Designing a nanobody against a fungal SCP domain

The surface this nanobody covers is made mostly of loops, together with a phenylalanine and a methionine on a helix. It belongs to an SCP domain-containing protein from Dothideomycetes.

Target: MATITITQEEFDALKANNDARAQKGLSQFYWDQDLARDAQNYANELASRNVLSHSSGTGQGENLFWGGGDRTLSEAVDAWLAEERDYHNEAIGEGNFMQYGHYTQCMWKSTVRMAVAKATASNGSTYIVGRYTPQGNWTGQRPY

Starting nanobody: EVQLVESGGGLVQAGGSLRLSCVASGIDLDRYMNAWYRQPPGNERDWVATISGSVTLYADSVKGRFTVSRDNAKNTLYLQMNSLEPEDTATYYCWDLQGDIWGQGTLVTVSS

In silico complex, binder last:
């Protein structure tokens, strides 16, 4: 089994998500280098287009973040997890999905792997992409 | 450029019906979650209905009266509203997950 080396910034983002999962009794995520490559490629695309839009046809779960200036991977994960305050046990698609949908992917019980990557746009802003497998956020289901 | 344009709103008597349309450009609606929301005058925007693939979900206040659907060939989201009540008076918005975008809304007024 090859050793996977990730940066401190990547580790901090993974740990932020895994700490929240542990508090709910969920299994931890593992970093996945194929997801990291896919996330980096898409972050580069978003930054070059200066647009925040979900990808299609990947078969992967996806969280997106944009912030002015230089932003960190763990800031994005923290923002996604903070949506817990807006989640009230809805089935995916009920109510205000845009307010809780990042959190439910971060906490999806059957998801096992993740990665997060960022790219800087020409105006100095940061685009951050999270990718997850197996995909979560299935309409009509609950994360836990 | 991704755009959503709602139409089909208007003034209708209680008990009547309307069909709202939301035409998308720059994005394929059939691959993602879409939803209808409504904002009654002076109130917050409320969720109405969601469609994703073959799954449909409805707010309790409209269940049995409203039907959400998509026509993939026309890239159009629909909301069929039957048995309209004055409480259904609102501006109706369509929403698309991929772009996280809203249309401009279409006003529905239900008179008693």
């Amino acid at each position: 089994m090859a050793t996977i080396t990730i940066t401190q910034e990547e580790f901090d983002a993974l740990k932020a998500n895994n700490d929240a999962r542990a508090q709910k009794g969920l299994s931890q995520f593992y970093w996945d280098q194929d997801l990291a490559r896919d996330a980096q490629n898409y972050a580069n695309e978003l930054a070059s287009r200066n647009v925040l839009s979900h990808s299609s046809g990947t078969g992967q779960g996806e969280n997106l973040f944009w912030g002015g200036g230089d932003r960190t991977l763990s800031e994005a994960v923290d923002a996604w997890l903070a949506e817990e305050r807006d989640y009230h046990n809805e089935a995916i698609g009920e109510g205000n999905f845009m307010q809780y949908g990042h959190y439910t992917q971060c906490m999806w019980k059957s998801t096992v792997r993740m990665a997060v990557a960022k790219a800087t746009a020409s105006n100095g802003s940061t685009y951050i992409v999270g990718r997850y497998t197996p995909q979560g956020n299935w309409t009509g289901q609950r994360p836990y | 450029e991704v755009q959503l344009v709602e139409s089909g709103g208007g003034l209708v008597q209680a008990g009547g019906s309307l069909r709202l349309s939301c035409v998308a450009s720059g994005i394929d609606l059939d691959r993602y979650m879409n939803a209808w929301y409504r904002q009654p005058p002076g109130n917050e925007r409320d969720w109405v209905a969601t469609i994703s693939g073959s799954v449909t979900l409805y707010a309790d206040s409209v269940k049995g009266r409203f039907t959400v659907s998509r026509d993939n060939a026309k890239n159009t989201l629909y909301l069929q509203m039957n048995s309209l009540e004055p409480e259904d008076t609102a501006t109706y918005y369509c929403w698309d997950l991929q772009g996280d975008i809203w249309g401009q809304g279409t006003l529905v007024t239900v008179s008693s």

All structures, gains and losses here are computed estimates, not measurements. Residues are numbered sequentially along each chain, not by an antibody scheme. Each round makes replacements in the parent sequence, the best nanobody so far.

Round 1. Q: Does Leu97→Ser with Gly99→Ala improve binding? A: No, a regression is predicted. In CDR3, Leu97 lies against target His54 and Phe97, whereas the smaller serine only grazes His54, probably leaving a gap. Ala99, like glycine, merely brushes target Leu52 and Ser53. The parent sequence stays.

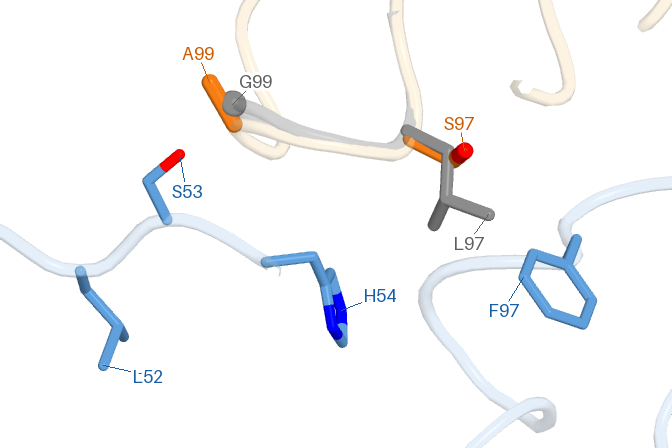
Leu97→Ser and Gly99→Ala, old side chains gray and new orange, with target Leu52, Ser53, His54 and Phe97 in blue. The close-ups each come from a single predicted structure, whose polar contacts are dashed; only those that persist from model to model count as bonds in the text.

Round 2. Q: True or false: Tyr32→Gly with Thr50→Arg leaves binding about equal? A: False; predicted binding is far worse. Tyr32 in CDR1 hydrogen-bonds to the backbone of target Ser55 and Ser56, and Thr50 in CDR2 to that of target Gly93. The variant cannot be placed reliably, perhaps because both hydroxyls are gone, and is dropped.

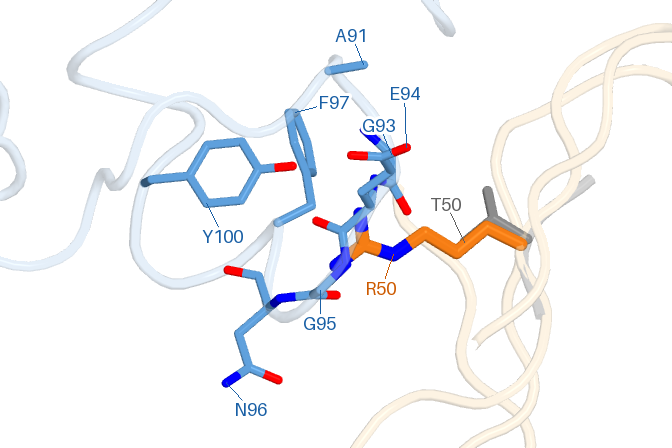
Thr50→Arg, overlaid on the parent's pose, near target Gly93, Glu94 and Gly95.

Round 3. Q: Would ordering Ser52→Tyr with Leu97→Met give me a better binder? A: No, expect a far worse one. The parent's Ser52 hydrogen-bonds to target Thr139, where tyrosine may be too bulky, while methionine changes the shape facing target His54 and Phe97. No dependable complex emerges to test either idea, and neither replacement is kept.

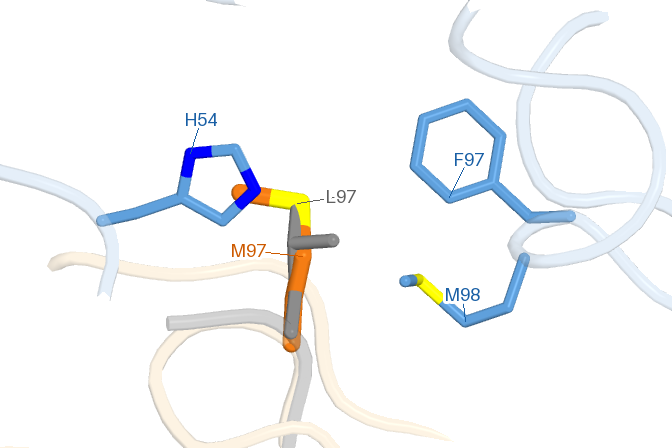
Leu97→Met with target His54, Phe97 and Met98.

Round 4. Q: Is Ser52→Asp with Trp95→Asp an improvement? A: No, predicted binding weakens. Asp52 preserves the hydrogen bond to target Thr139, but Asp95 loses tryptophan's contact with target Met98. A small charged group seems a poor partner for methionine, even though binder Leu97 now reaches it. The pair is discarded.

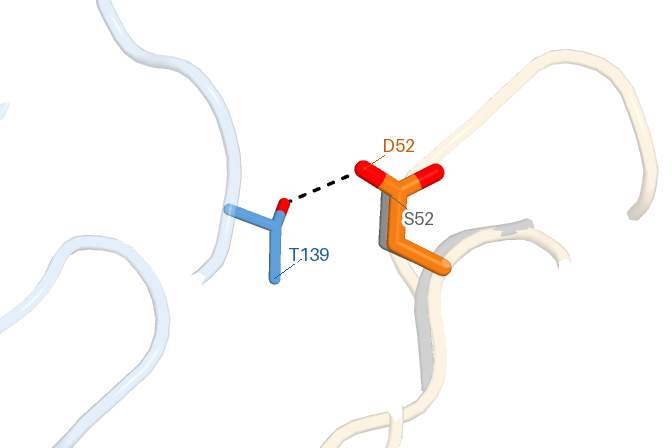
Ser52→Asp beside target Thr139.

Round 5. Q: True or false: Met33→Ser with Leu97→Phe binds about as well as the parent sequence? A: False; it is modelled as far worse. Met33 nestles against target Ile92, Gly93 and Phe97, a largely nonpolar patch that serine probably cannot cover. Phenylalanine may also crowd the target rings beside Leu97. The variant's placement is uncertain, and the parent stands.

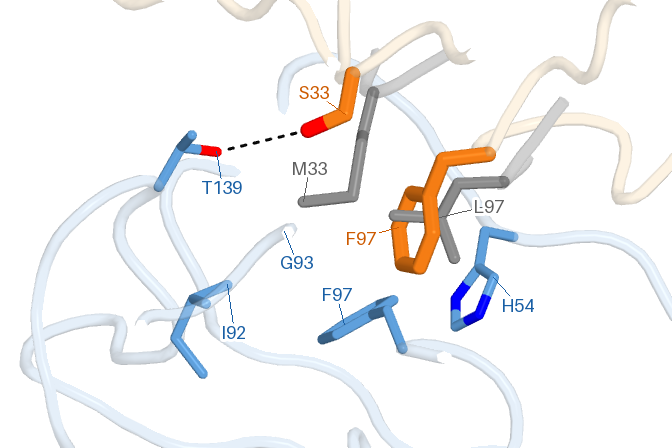
Met33→Ser and Leu97→Phe with target His54, Ile92, Gly93 and Phe97.

Round 6. Q: Would Arg31→Thr with Thr50→Lys give me a better binder? A: No, a far worse one is predicted. Arg31 only skims target Ser56 and Gly57, so suspicion falls on trading Thr50's bond to target Gly93 for a long, charged chain. With two changes and no reliable structure, that remains an inference. Both are dropped.

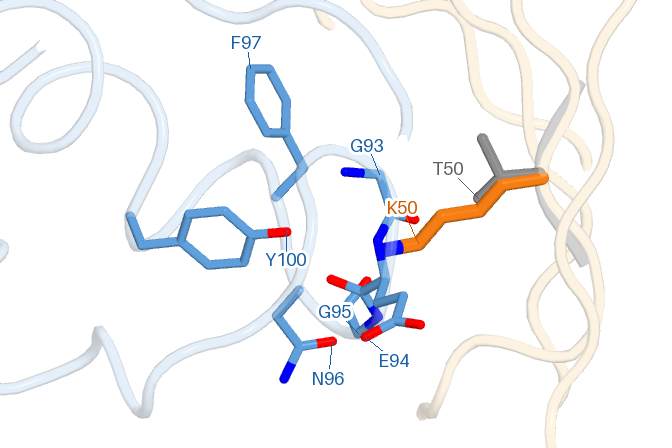
Thr50→Lys, overlaid on the parent's pose, near target Gly93, Glu94 and Gly95.

Round 7. Q: Does Met33→Asp with Gly99→Asp improve binding? A: No, the computed regression is large. Putting a charge where Met33 meets target Ile92 and Phe97 is probably costly, while Gly99 has little contact to lose. No convincing complex forms, so the parent sequence stays.

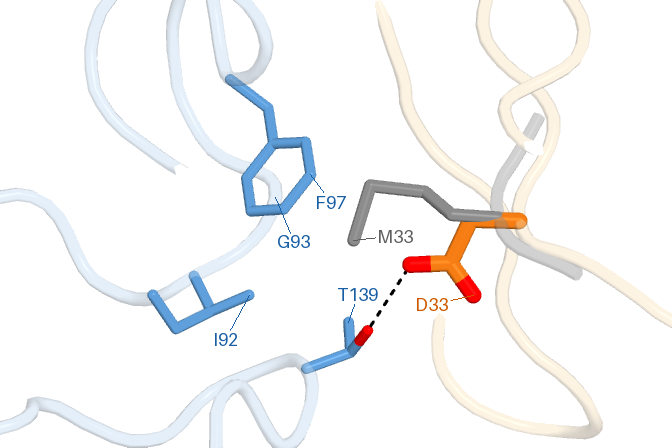
Met33→Asp with target Ile92, Gly93 and Phe97.

Round 8. Q: True or false: Thr50→Val with Leu57→Ile leaves binding about equal? A: False; predicted binding falls sharply. Both parent residues rest on target Gly93. Valine resembles threonine but lacks its hydrogen-bonding hydroxyl, and isoleucine branches closer to the backbone than leucine. Either could explain why the variant finds no clear position. Neither is kept.

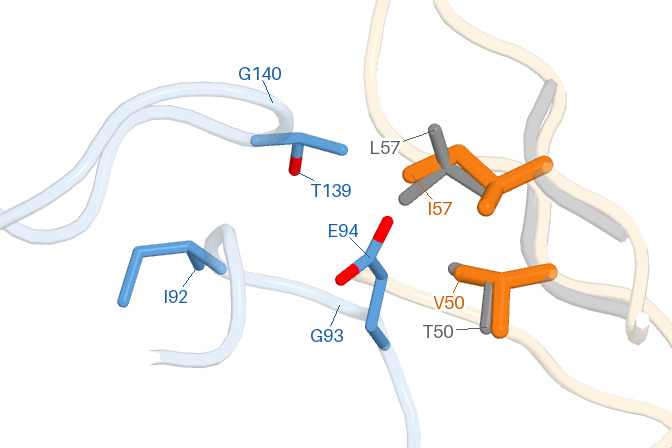
Thr50→Val and Leu57→Ile, overlaid on the parent's pose, near target Gly93, Thr139 and Gly140.

Round 9. Q: Would ordering Val55→Tyr with Leu97→Asp get me a better binder? A: No, expect a far worse one. Val55 touches target Thr139, and Leu97 touches target His54 and Phe97. Extra bulk at the first site or a short acid at the second may spoil the fit, though the new contacts cannot be trusted. The parent remains.

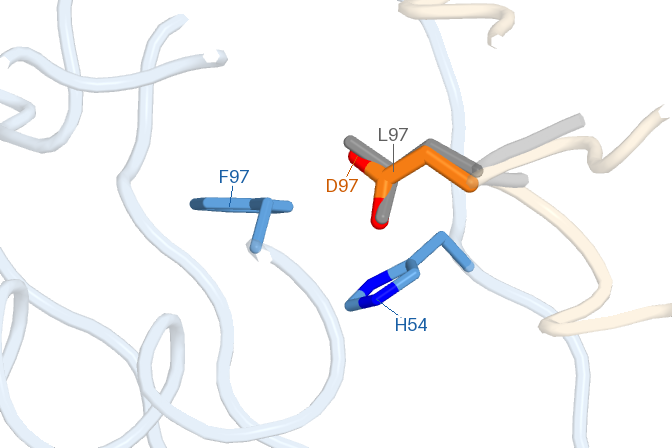
Leu97→Asp with target His54 and Phe97.

Round 10. Q: Is Val55→Arg with Gln98→Phe an improvement? A: No, a large regression is predicted. Gln98 hydrogen-bonds through its backbone to target Ser53 and His54, and through its side chain to the His54 backbone. Phenylalanine cannot make that last bond, and arginine brings charge near target Thr139. The variant has no reliable placement and is set aside.

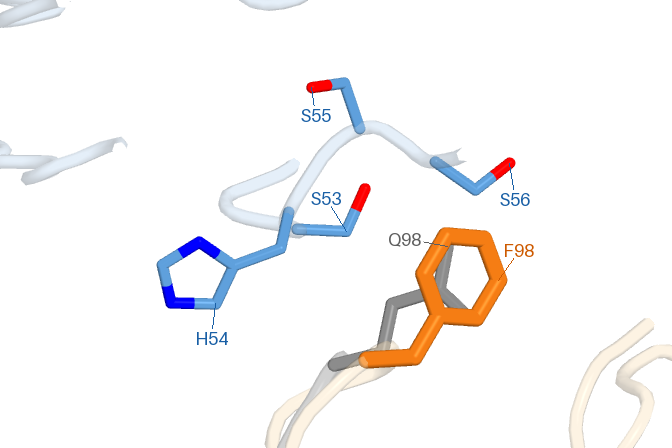
Gln98→Phe with target Ser53, His54, Ser55 and Ser56.

Round 11. Q: True or false: Thr50→Ile alone binds about as well as the parent sequence? A: False; modelled binding is far worse. This single change leaves no credible complex, so threonine stays. Together with the arginine, lysine and valine variants, it suggests that the backbone of target Gly93 favors a small hydrogen-bonding partner.

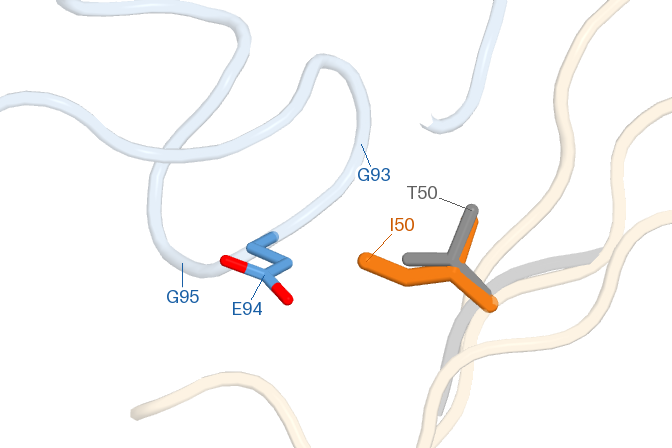
Thr50→Ile, overlaid on the parent's pose, beside target Gly93, Glu94 and Gly95.

Round 12. Q: Would Ser54→Thr with Gln98→Phe give me a better binder? A: No, the prediction is far worse. Binder Ser54 has no lasting target contact, so losing the Gln98 side-chain bond to target His54 is the likelier cause, although it is not isolated. The variant's position is unresolved, and both replacements are dropped.

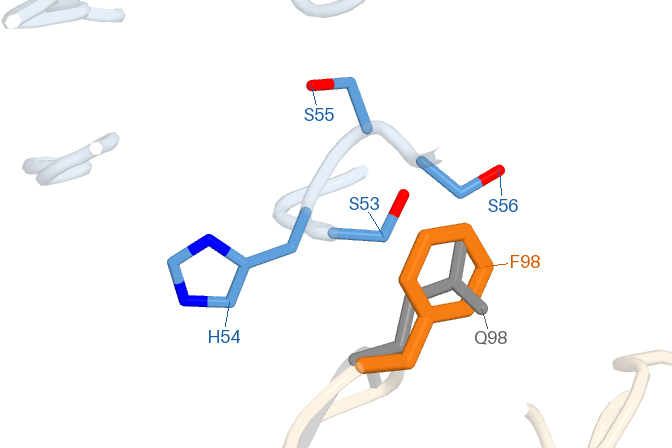
Gln98→Phe beside target Ser53 through Ser56.

Round 13. Q: Does Arg31→Gly with Tyr32→Trp improve binding? A: Yes, an improvement is predicted. Gly31 gives up a marginal contact. Trp32 loses tyrosine's hydrogen bonds but spreads across target His54, Ser55 and Ser56, and binder Gln98 gains a hydrogen bond to that Ser56. Broader packing may help, though either replacement could contribute. Both enter the parent sequence.

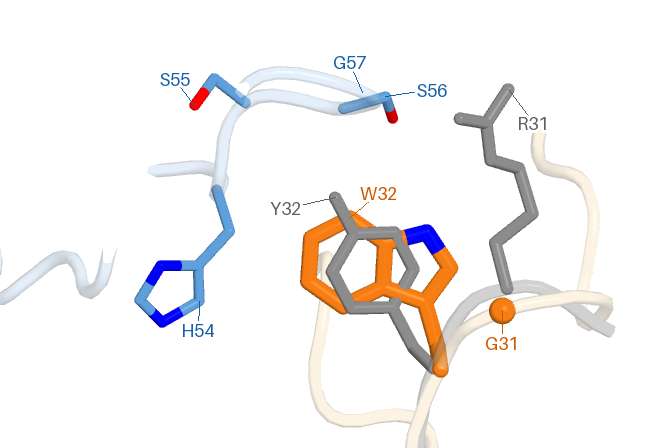
Arg31→Gly and Tyr32→Trp with target His54 through Gly57.

Round 14. Q: True or false: Ser52→Thr with Leu97→Arg leaves binding about equal? A: False; predicted binding is better. Thr52 retains the bond to target Thr139, and Arg97 still lies against target His54 and Phe97, plausibly because its long chain and flat, charged tip suit aromatic rings. Target Met98 gains contact with binder Tyr37 and Trp102 while losing its packing against Asp100. The replacements cannot be credited separately, and both carry forward.

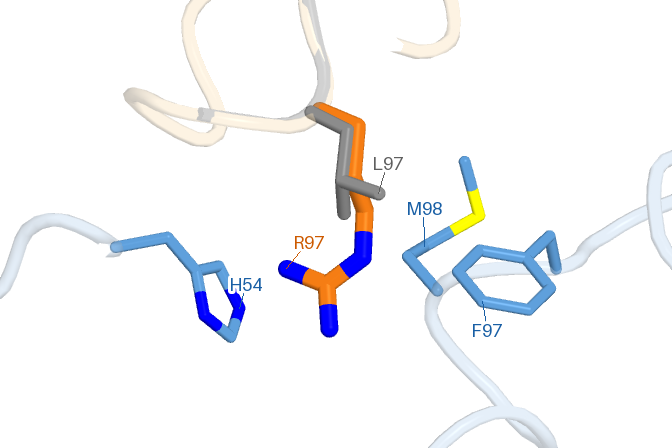
Leu97→Arg with target His54, Phe97 and Met98.

Round 15. Q: Would ordering Asp100→Tyr give me a better binder? A: No, expect a worse one. Asp100 only brushes target Met98, whereas tyrosine hydrogen-bonds to target His54 and His102 and presses against target His54 and Leu64. These added contacts do not explain the decline. Aspartate stays.

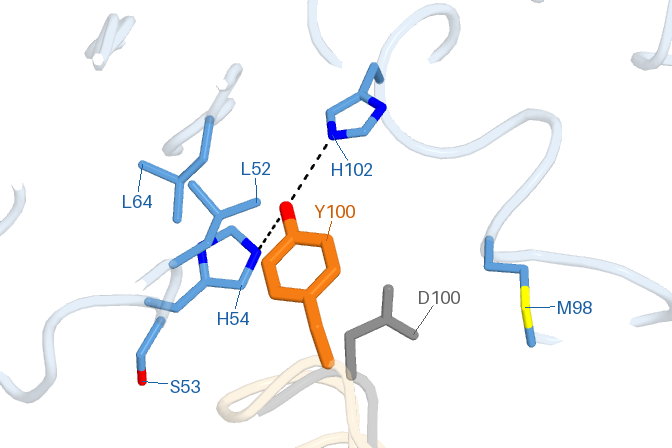
Asp100→Tyr with target His54, Leu64, Met98 and His102.

Round 16. Q: Is Trp32→Phe an improvement? A: Yes, computed binding improves. In the current parent, Trp32 rests only on target His54; phenylalanine instead lies against target Ser55 and Ser56. The smaller ring may fit this loop more closely, and it joins the parent sequence.

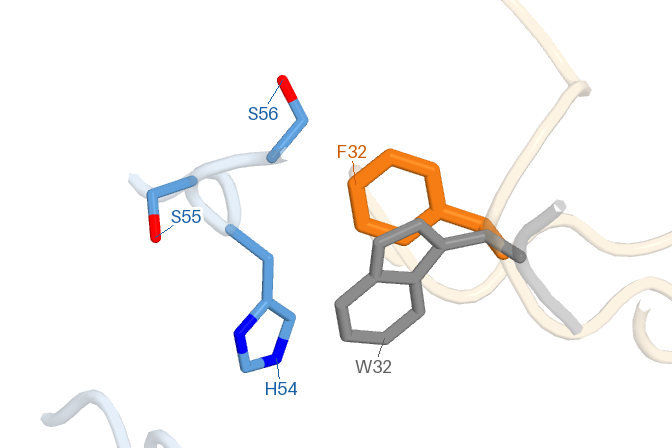
Trp32→Phe with target His54, Ser55 and Ser56.

Round 17. Q: True or false: Leu57→Gln with Asp100→Phe leaves binding about equal? A: False; predicted binding is far worse. Leu57 covers target Gly93, Thr139 and Gly140, which polar glutamine may do poorly, and a ring at binder position 100 has already fared worse. No trustworthy structure separates these possibilities, and neither replacement is kept.

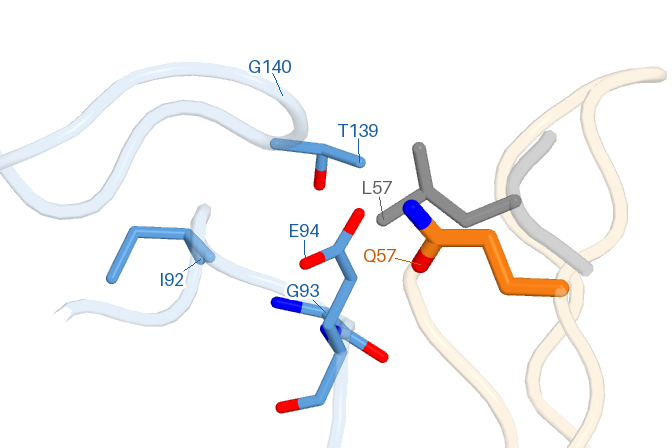
Leu57→Gln with target Gly93, Thr139 and Gly140.

The best design comes from round 16 and carries Arg31→Gly, Tyr32→Phe, Ser52→Thr and Leu97→Arg. It has a confidently modelled interface and is predicted to bind far better than the start.

Final nanobody: EVQLVESGGGLVQAGGSLRLSCVASGIDLDGFMNAWYRQPPGNERDWVATITGSVTLYADSVKGRFTVSRDNAKNTLYLQMNSLEPEDTATYYCWDRQGDIWGQGTLVTVSS

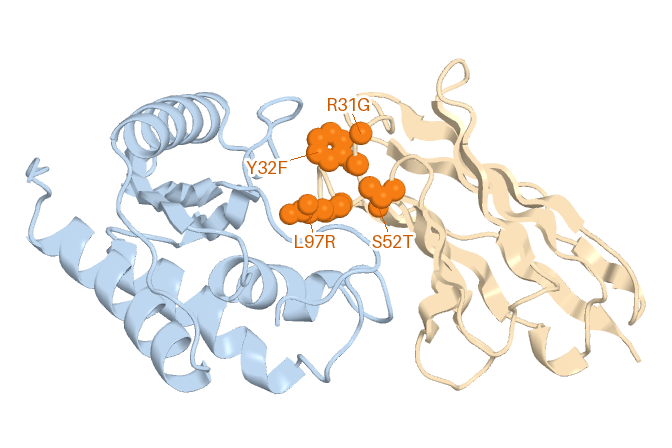
The final complex, target pale blue and binder pale orange, with changed side chains as orange spheres.

Along the target loop from Ser53 to Ser56, the predictions favor an aromatic ring at binder position 32, with phenylalanine ahead of tryptophan, and a hydrogen-bonding glutamine at 98. Against target His54 and Phe97, they favor arginine at 97, tested together with threonine at 52, which bonds to target Thr139.

Around target Gly93 to Gly95, they favor keeping the binder's small, polar Thr50, with nonpolar Met33 and Leu57 alongside and framework Tyr37 and Trp47 bonding to the target backbone. Binder Trp95 and Trp102 cover target Met98. The predictions argue against bulky or nonpolar replacements at binder position 50 and rings at 100. Less certainly, since the changes come in pairs, they also disfavor short polar or acidic side chains at 33, 95 and 97.